# Fitting a nanobody to a gammaproteobacterial cytoplasmic protein

The site on this cytoplasmic protein from Gammaproteobacteria poses a problem of mixed chemistry. Its helices and strands present aliphatic and aromatic side chains interspersed with polar and charged ones, so a binder must cover greasy surface while accommodating groups that would otherwise bond with water. All structures and binding effects here are computed rather than measured.

Target sequence: MLNKLLNSFTSDFTMITMTGQSVTLSQVKMMFSQNIGTRAGLKIEIDECEVITSNEEEVVLRYREKQTQNGNSHCRWSVVIISFSDGHPRWRYLHETAISA

Starting nanobody: EVQLVESGGGLVQPGGSLRLSCAASGRISNLNIMGWYRQAPGKGRELVAGILSAGPVGGYADSVKGRFTISRDNAKNTLYLQMNSLRPEDTAVYYCAFNWLSFSAILYGDYDYWGQGTLVTVSS

The predicted pose of the binder on its target:
């Protein structure tokens, strides 16, 4: 499980959460171990996908994500950089913005 | 709840070609990453190629660049790997993989799906 997470991210991965926190890969490892299995029944829907820019090594995407659990829902925008520089698709950067209800 | 079924493996001579297919079914997001991995006898599983659902953006392992081509048909939810100029070292079980492009899915443990694999043997 942890090795799969490391293979999914570049070593310099960072993200900005919906609450404005800057998070590094080391902190993501801790979030993963603390949160796996904690959101039973979570339903994720993704739409509004747009390639903002791309080259041979990276792509920048924007998408909208709706999450629903136990009758409650919320939406967020995400901007993500996915790297292919070593041939493996890896998360390099994620920026989330909450969408007000 | 994504299911992946590979096909197209077999025995082929060096220099030959094969085309692998992977049919995906279940809850398929509009934004995902699919890829081909392979595992040779006695070795670890390694990436061959990956491709995004959003446009034909993907990457290849150095060992297959110029010989293999990954593609997908989003209408059929099917991933392909065209393998040309095959070598004995390409002998492996080839696995299809699917990953939702959602950090929440990864964080909460619902992010990777794998097929059962299809055997490719390259020998004279």
């Amino acid at each position: 499980m942890l090795n799969k997470l490391l293979n999914s991210f570049t070593s310099d991965f960072t993200m900005i959460t919906m609450t404005g926190q800057s998070v590094t890969l080391s902190q993501v490892k801790m979030m993963f171990s603390q949160n796996i299995g904690t959101r039973a029944g979570l339903k994720i829907e993704i739409d509004e996908c747009e390639v903002i820019t791309s080259n041979e090594e990276e792509v920048v995407l924007r998408y909208r994500e709706k999450q629903t659990q136990n009758g409650n829902s919320h939406c967020r925008w995400s901007v993500v950089i996915i790297s292919f520089s070593d041939g493996h698709p890896r998360w390099r950067y994620l920026h989330e913005t909450a969408i007000s209800a | 709840e994504v299911q992946l079924v590979e096909s197209g493996g077999g025995l082929v001579q060096p220099g030959g070609s094969l085309r692998l297919s992977c049919a995906a079914s279940g809850r398929i997001s509009n934004l995902n990453i699919m890829g081909w991995y392979r595992q040779a006898p006695g070795k670890g599983r390694e990436l061959v190629a990956g491709i995004l659902s959003a446009g034909p953006v993907g990457g290849y392992a150095d060992s297959v660049k110029g010989r293999f081509t990954i593609s997908r048909d989003n209408a059929k939810n099917t991933l392909y790997l065209q393998m040309n100029s095959l070598r004995p070292e390409d002998t492996a079980v080839y696995y299809c993989a699917f990953n939702w492009l959602s950090f929440s899915a990864i964080l909460y443990g619902d992010y990777d799906y794998w097929g059962q694999g299809t055997l490719v043997t390259v020998s004279s």

Numbering runs sequentially along each chain, without an antibody scheme. Initially, the nanobody's CDR3 reaches both helices and strands, while CDR1 and CDR2 lie mainly against strands and a loop. Each variant is built on, and compared with, the best design so far, called the template.

## L107I

L107I in CDR3 leaves predicted affinity about the same. Isoleucine, like leucine, rests against the target's helical Met31, Phe32 and Asn35, which apparently accept either branching pattern. The template stays.

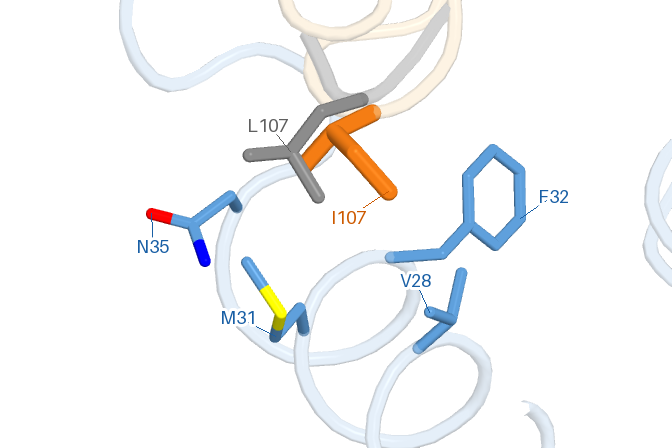
L107I beside target Met31, Phe32 and Asn35, with the old side chain gray, the new one orange and target residues blue. Dashes in these pictures mark polar contacts in a single prediction; only those that persist from model to model count as bonds in the text.

## A54L

With A54L in CDR2, predicted affinity holds steady. Alanine only grazes target Val51 and Leu61, whereas leucine packs against Cys49 and Val51. Binder Leu52 meanwhile trades target Phe84 for Leu61. The extra packing brings no net benefit, and the swap is dropped.

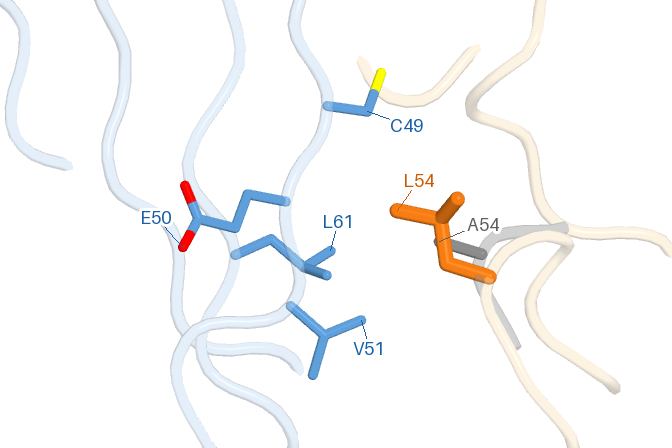
A54L with target Cys49, Val51 and Leu61.

## S104A

S104A in CDR3 is predicted to improve binding. Serine hydrogen-bonds to target Gln67 and Arg76, while alanine just brushes Leu42, Ile44, Glu65 and Gln67. Elsewhere, binder Asp112 gains a salt bridge with target Lys4. The serine's bonds may not repay the cost of stripping water from its hydroxyl. This variant becomes the template.

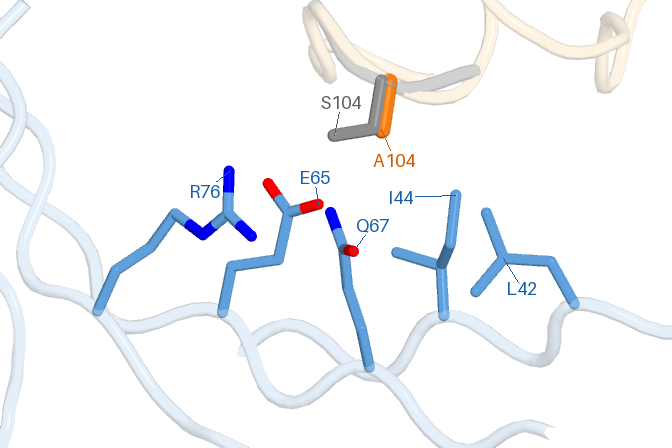
S104A among target Leu42, Ile44, Glu65, Gln67 and Arg76.

## G58T

Predicted affinity falls with G58T in CDR2. Glycine lightly touches target Phe84, but threonine finds no stable partner. Contacts shift elsewhere: binder Leu52 leaves target Phe84, and binder Tyr108 loses its backbone hydrogen bond to target Gly37. Restricting a flexible glycine may reseat the nanobody, and the template is unchanged.

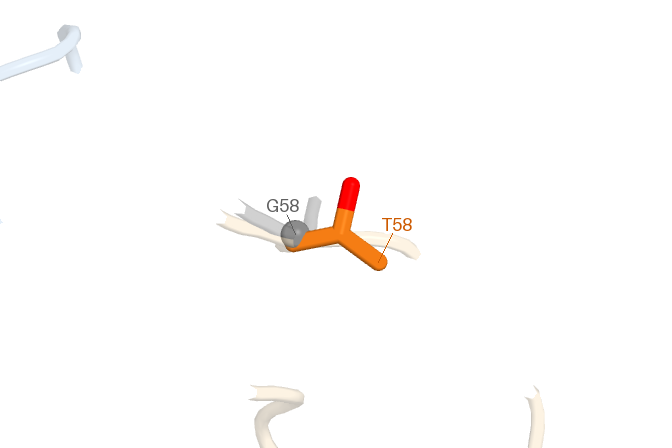
G58T, with the old binder laid onto the new pose and no target residue close enough to draw.

## Y108W

Y108W in CDR3 is expected to reduce affinity. Tyrosine lies against target Asn35, Arg39 and Leu42 and bonds through its backbone to Gly37. Tryptophan picks up Ile36 but gives up Leu42 and that bond, and the neighbouring binder Leu107 slips off target Met31 and Asn35. The larger ring probably fits this loop poorly, so tyrosine stays.

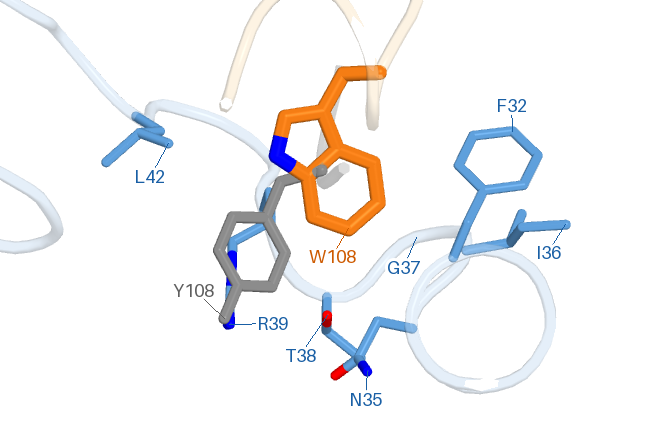
Y108W beside target Asn35, Ile36, Gly37, Arg39 and Leu42.

## L31E, L52F and S102G

Together, L31E in CDR1, L52F in CDR2 and S102G in CDR3 are predicted to impair binding severely. Glutamate keeps target Cys49 but loses Tyr63. Phenylalanine exchanges target Val59, Ile82 and Phe84 for Val51 and Leu61. Glycine cannot make the serine's hydrogen bond to target Glu65. Any of these could contribute, and none is kept.

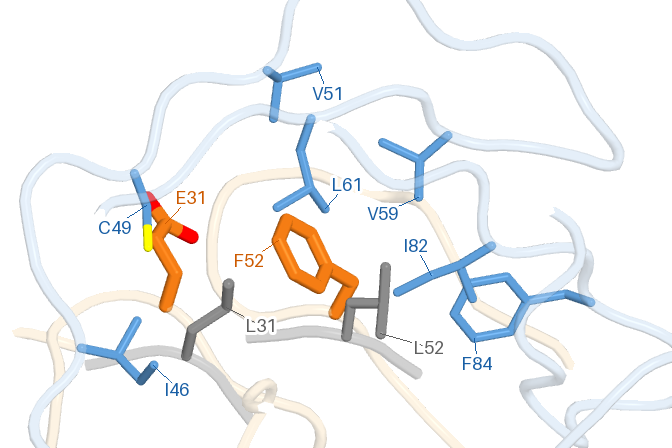
L52F and L31E with target Cys49, Val51, Val59, Leu61, Ile82 and Phe84.

## G50E, S102D and I106H

Predicted affinity decreases sharply when G50E in CDR2 joins S102D and I106H in CDR3. Glutamate packs against target Pro89, which glycine only skims. Aspartate puts a negative charge beside target Glu65 in place of a hydrogen bond, and histidine retains target Trp91 but loses Phe9. Repulsion and poorer packing are plausible causes, though inseparable here. The template stands.

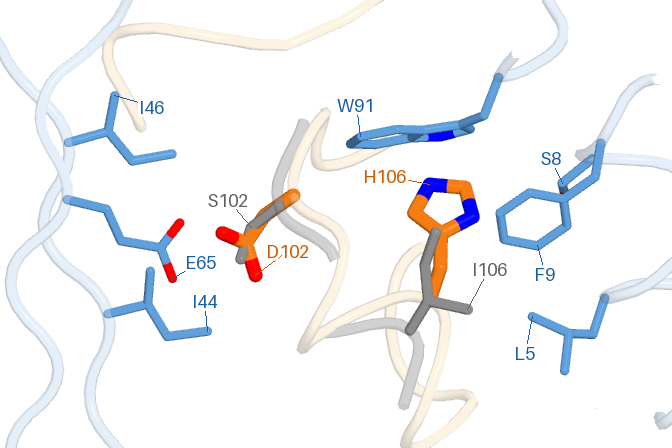
S102D and I106H with target Phe9, Ile44, Ile46, Glu65 and Trp91.

## I33L

I33L in CDR1 is expected to reduce affinity greatly. Leucine keeps the contact with target Pro89 and even adds Ile82, although binder Tyr108 loses its bond to target Gly37. The local contacts do not explain so large an effect, and the swap is discarded.

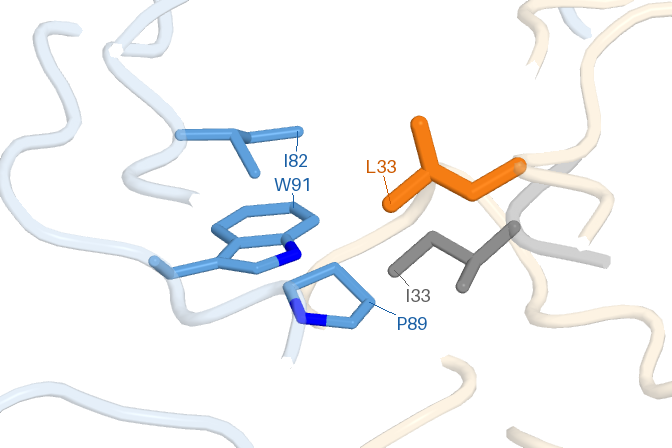
I33L near target Ile82, Pro89 and Trp91.

## I33V

With I33V, predicted affinity falls. Valine still touches target Pro89, but binder Asn30 loses a hydrogen bond to the backbone of target Ile46. Since both an isomer and a shorter relative fare worse, isoleucine's exact shape may help position CDR1. It remains in the template.

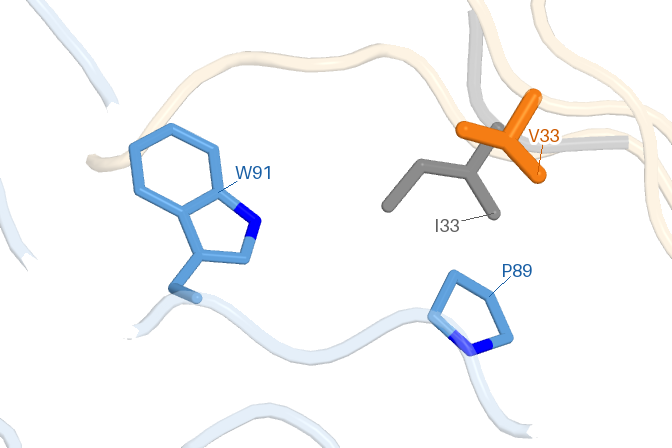
I33V near target Pro89 and Trp91.

## S102A

S102A in CDR3 is predicted to impair binding severely. The hydrogen bond to target Glu65 disappears, leaving only glancing contacts with it and the surrounding Ile44, Ile46, Tyr63 and Trp91. A carboxylate among such hydrophobic neighbours probably needs a hydrogen-bond donor. Serine is retained.

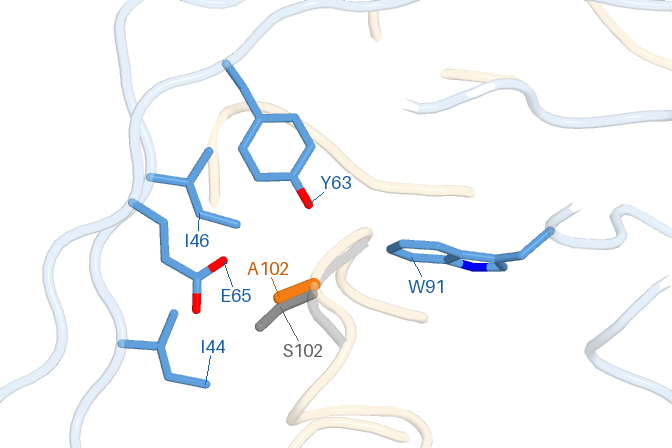
S102A among target Ile44, Ile46, Tyr63, Glu65 and Trp91.

## L52F

Predicted affinity decreases steeply with L52F alone. Leucine spans target Val59, Ile82 and Phe84, whereas phenylalanine holds only Val59. The rigid ring seems unable to settle into this patch of sheet, which may also have hurt the earlier combination containing it. Leucine stays.

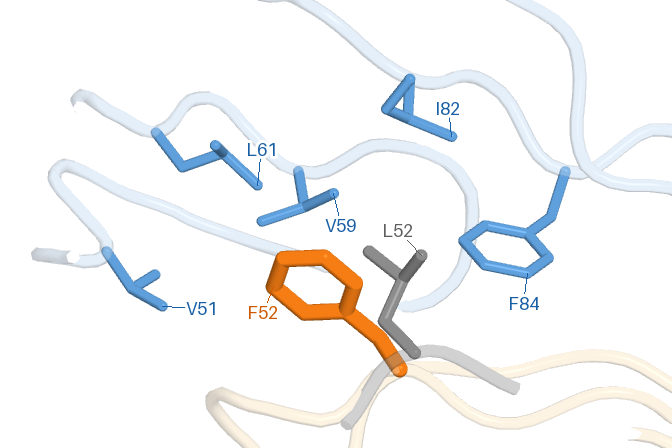
L52F with target Val59, Ile82 and Phe84.

## S102T

S102T is expected to reduce affinity markedly. Threonine has a hydroxyl too, yet it packs on target Ile46 and makes no bond to Glu65. Its extra methyl probably turns the hydroxyl away, suggesting that the donor's geometry matters. The template keeps serine.

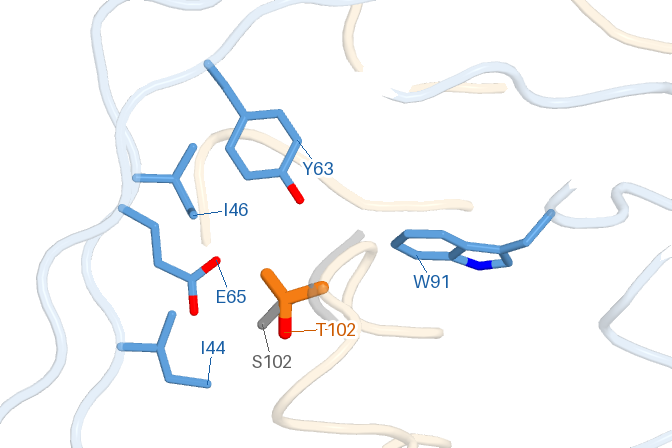
S102T with target Ile46, Tyr63 and Glu65.

## G50W

G50W in CDR2 makes no appreciable difference to predicted affinity. Tryptophan packs against target Phe84 and Pro89, which glycine scarcely reaches. However, binder Leu52 leaves target Phe84 and binder Tyr108 loses its bond to target Gly37. Gains and losses may cancel, and the swap is not adopted.

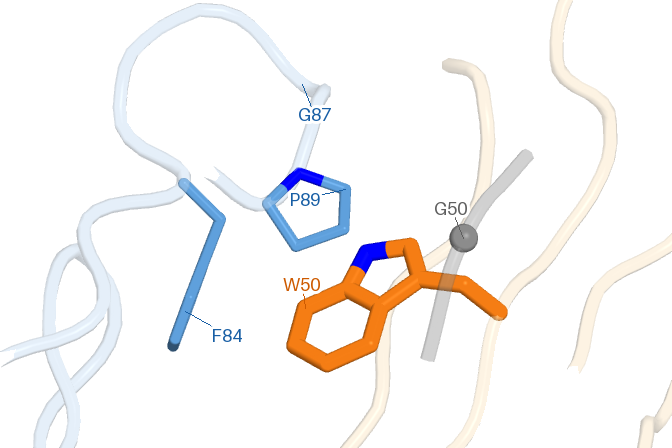
G50W beside target Phe84, Gly87 and Pro89.

## V57N, W100L and D110N

Predicted affinity rises with V57N in CDR2 plus W100L and D110N in CDR3. Asn57 preserves valine's packing on target Val59 and Phe84 and adds hydrogen bonds to the backbone of Asn55 and Glu56. Leu100 covers target Ile46 as well as the Ile44 that tryptophan touched. Asn110 bonds to the backbone of target Arg39, where aspartate had no lasting contact.

Amides suit exposed backbone because they can both donate and accept hydrogen bonds, but no swap can be credited individually. All three enter the template.

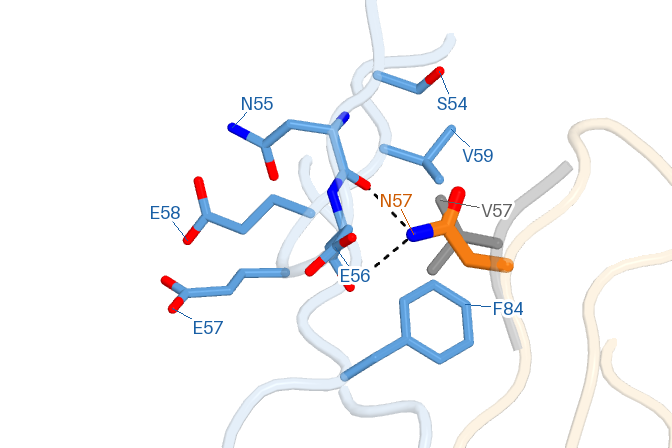
V57N with target Asn55, Glu56, Val59 and Phe84.

## G58T on the current template

Here G58T is predicted to improve binding. Threonine, like glycine, only brushes target Phe84. Binder Pro56 gains packing on target Ser54, while binder Leu52 and Asn57 release target Val59. The same swap lowered predicted affinity earlier, so its effect seems to depend on context, perhaps on how the adjacent Asn57 holds the loop. It is carried forward.

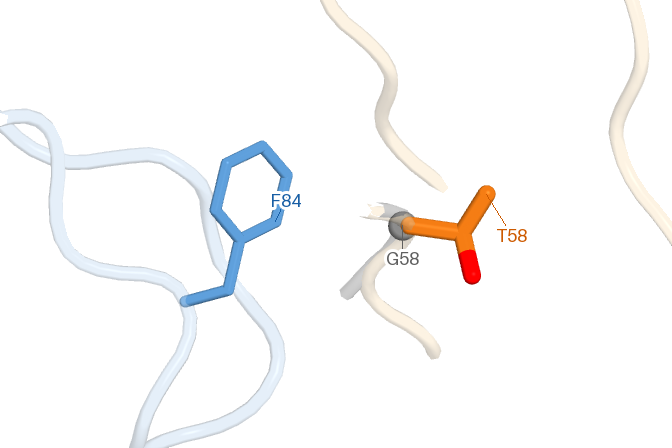
G58T beside target Phe84.

## I51L, L52R and S102N

Combining I51L and L52R in CDR2 with S102N in CDR3 is predicted to impair binding drastically. The variant cannot be placed reliably on the target, so its contacts are unknown. In the template, Ile51 grazes target Phe84, Leu52 packs on Ile82 and Phe84, and Ser102 bonds to Glu65. A charge on the hydrophobic patch and the loss of serine are both suspects. None of the swaps is kept.

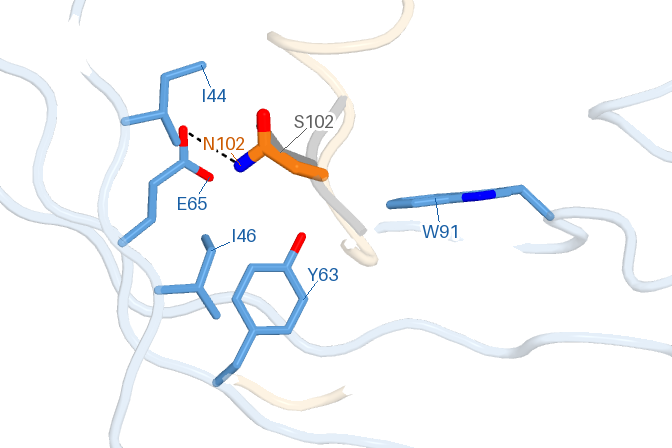
S102N with target Ile44, Ile46, Tyr63, Glu65 and Trp91.

## What this target wants

The best design carries V57N, G58T, W100L, S104A and D110N, and its predicted affinity is far above that of the start, with a confidently modelled interface.

Final nanobody: EVQLVESGGGLVQPGGSLRLSCAASGRISNLNIMGWYRQAPGKGRELVAGILSAGPNTGYADSVKGRFTISRDNAKNTLYLQMNSLRPEDTAVYYCAFNLLSFAAILYGNYDYWGQGTLVTVSS

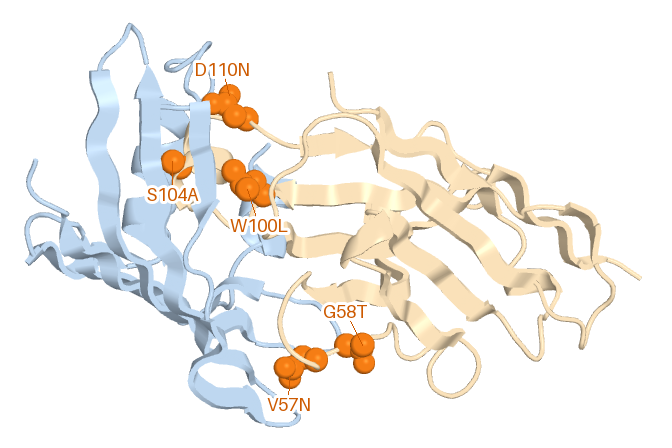
The final complex, with the target pale blue, the binder pale orange and side chains that differ from the start as orange spheres.

The predictions favor a largely hydrophobic CDR3. Binder Leu101, Phe103 and Ile106 gather around target Trp91, with Phe103 also reaching Phe9, Met15, Val28 and Leu94, although positions 101 and 103 were never varied. Position 107 accepts leucine or isoleucine against the helix, and position 108 prefers tyrosine to tryptophan. Within this greasy surface, binder Ser102 supplies a small donor for target Glu65, and every variant replacing it fares far worse. At position 104, by contrast, alanine beats serine.

Outside CDR3, the predictions favor binder Ile33 against target Pro89 and Leu52 against Ile82 and Phe84. Asn57, Leu100 and Asn110 are supported only as a group, and Thr58 only in their company. Avoid an aromatic ring at binder position 52, leucine or valine at 33, and probably negative charge near target Glu65. Added bulk at binder positions 50 or 54 makes new contacts without raising predicted affinity.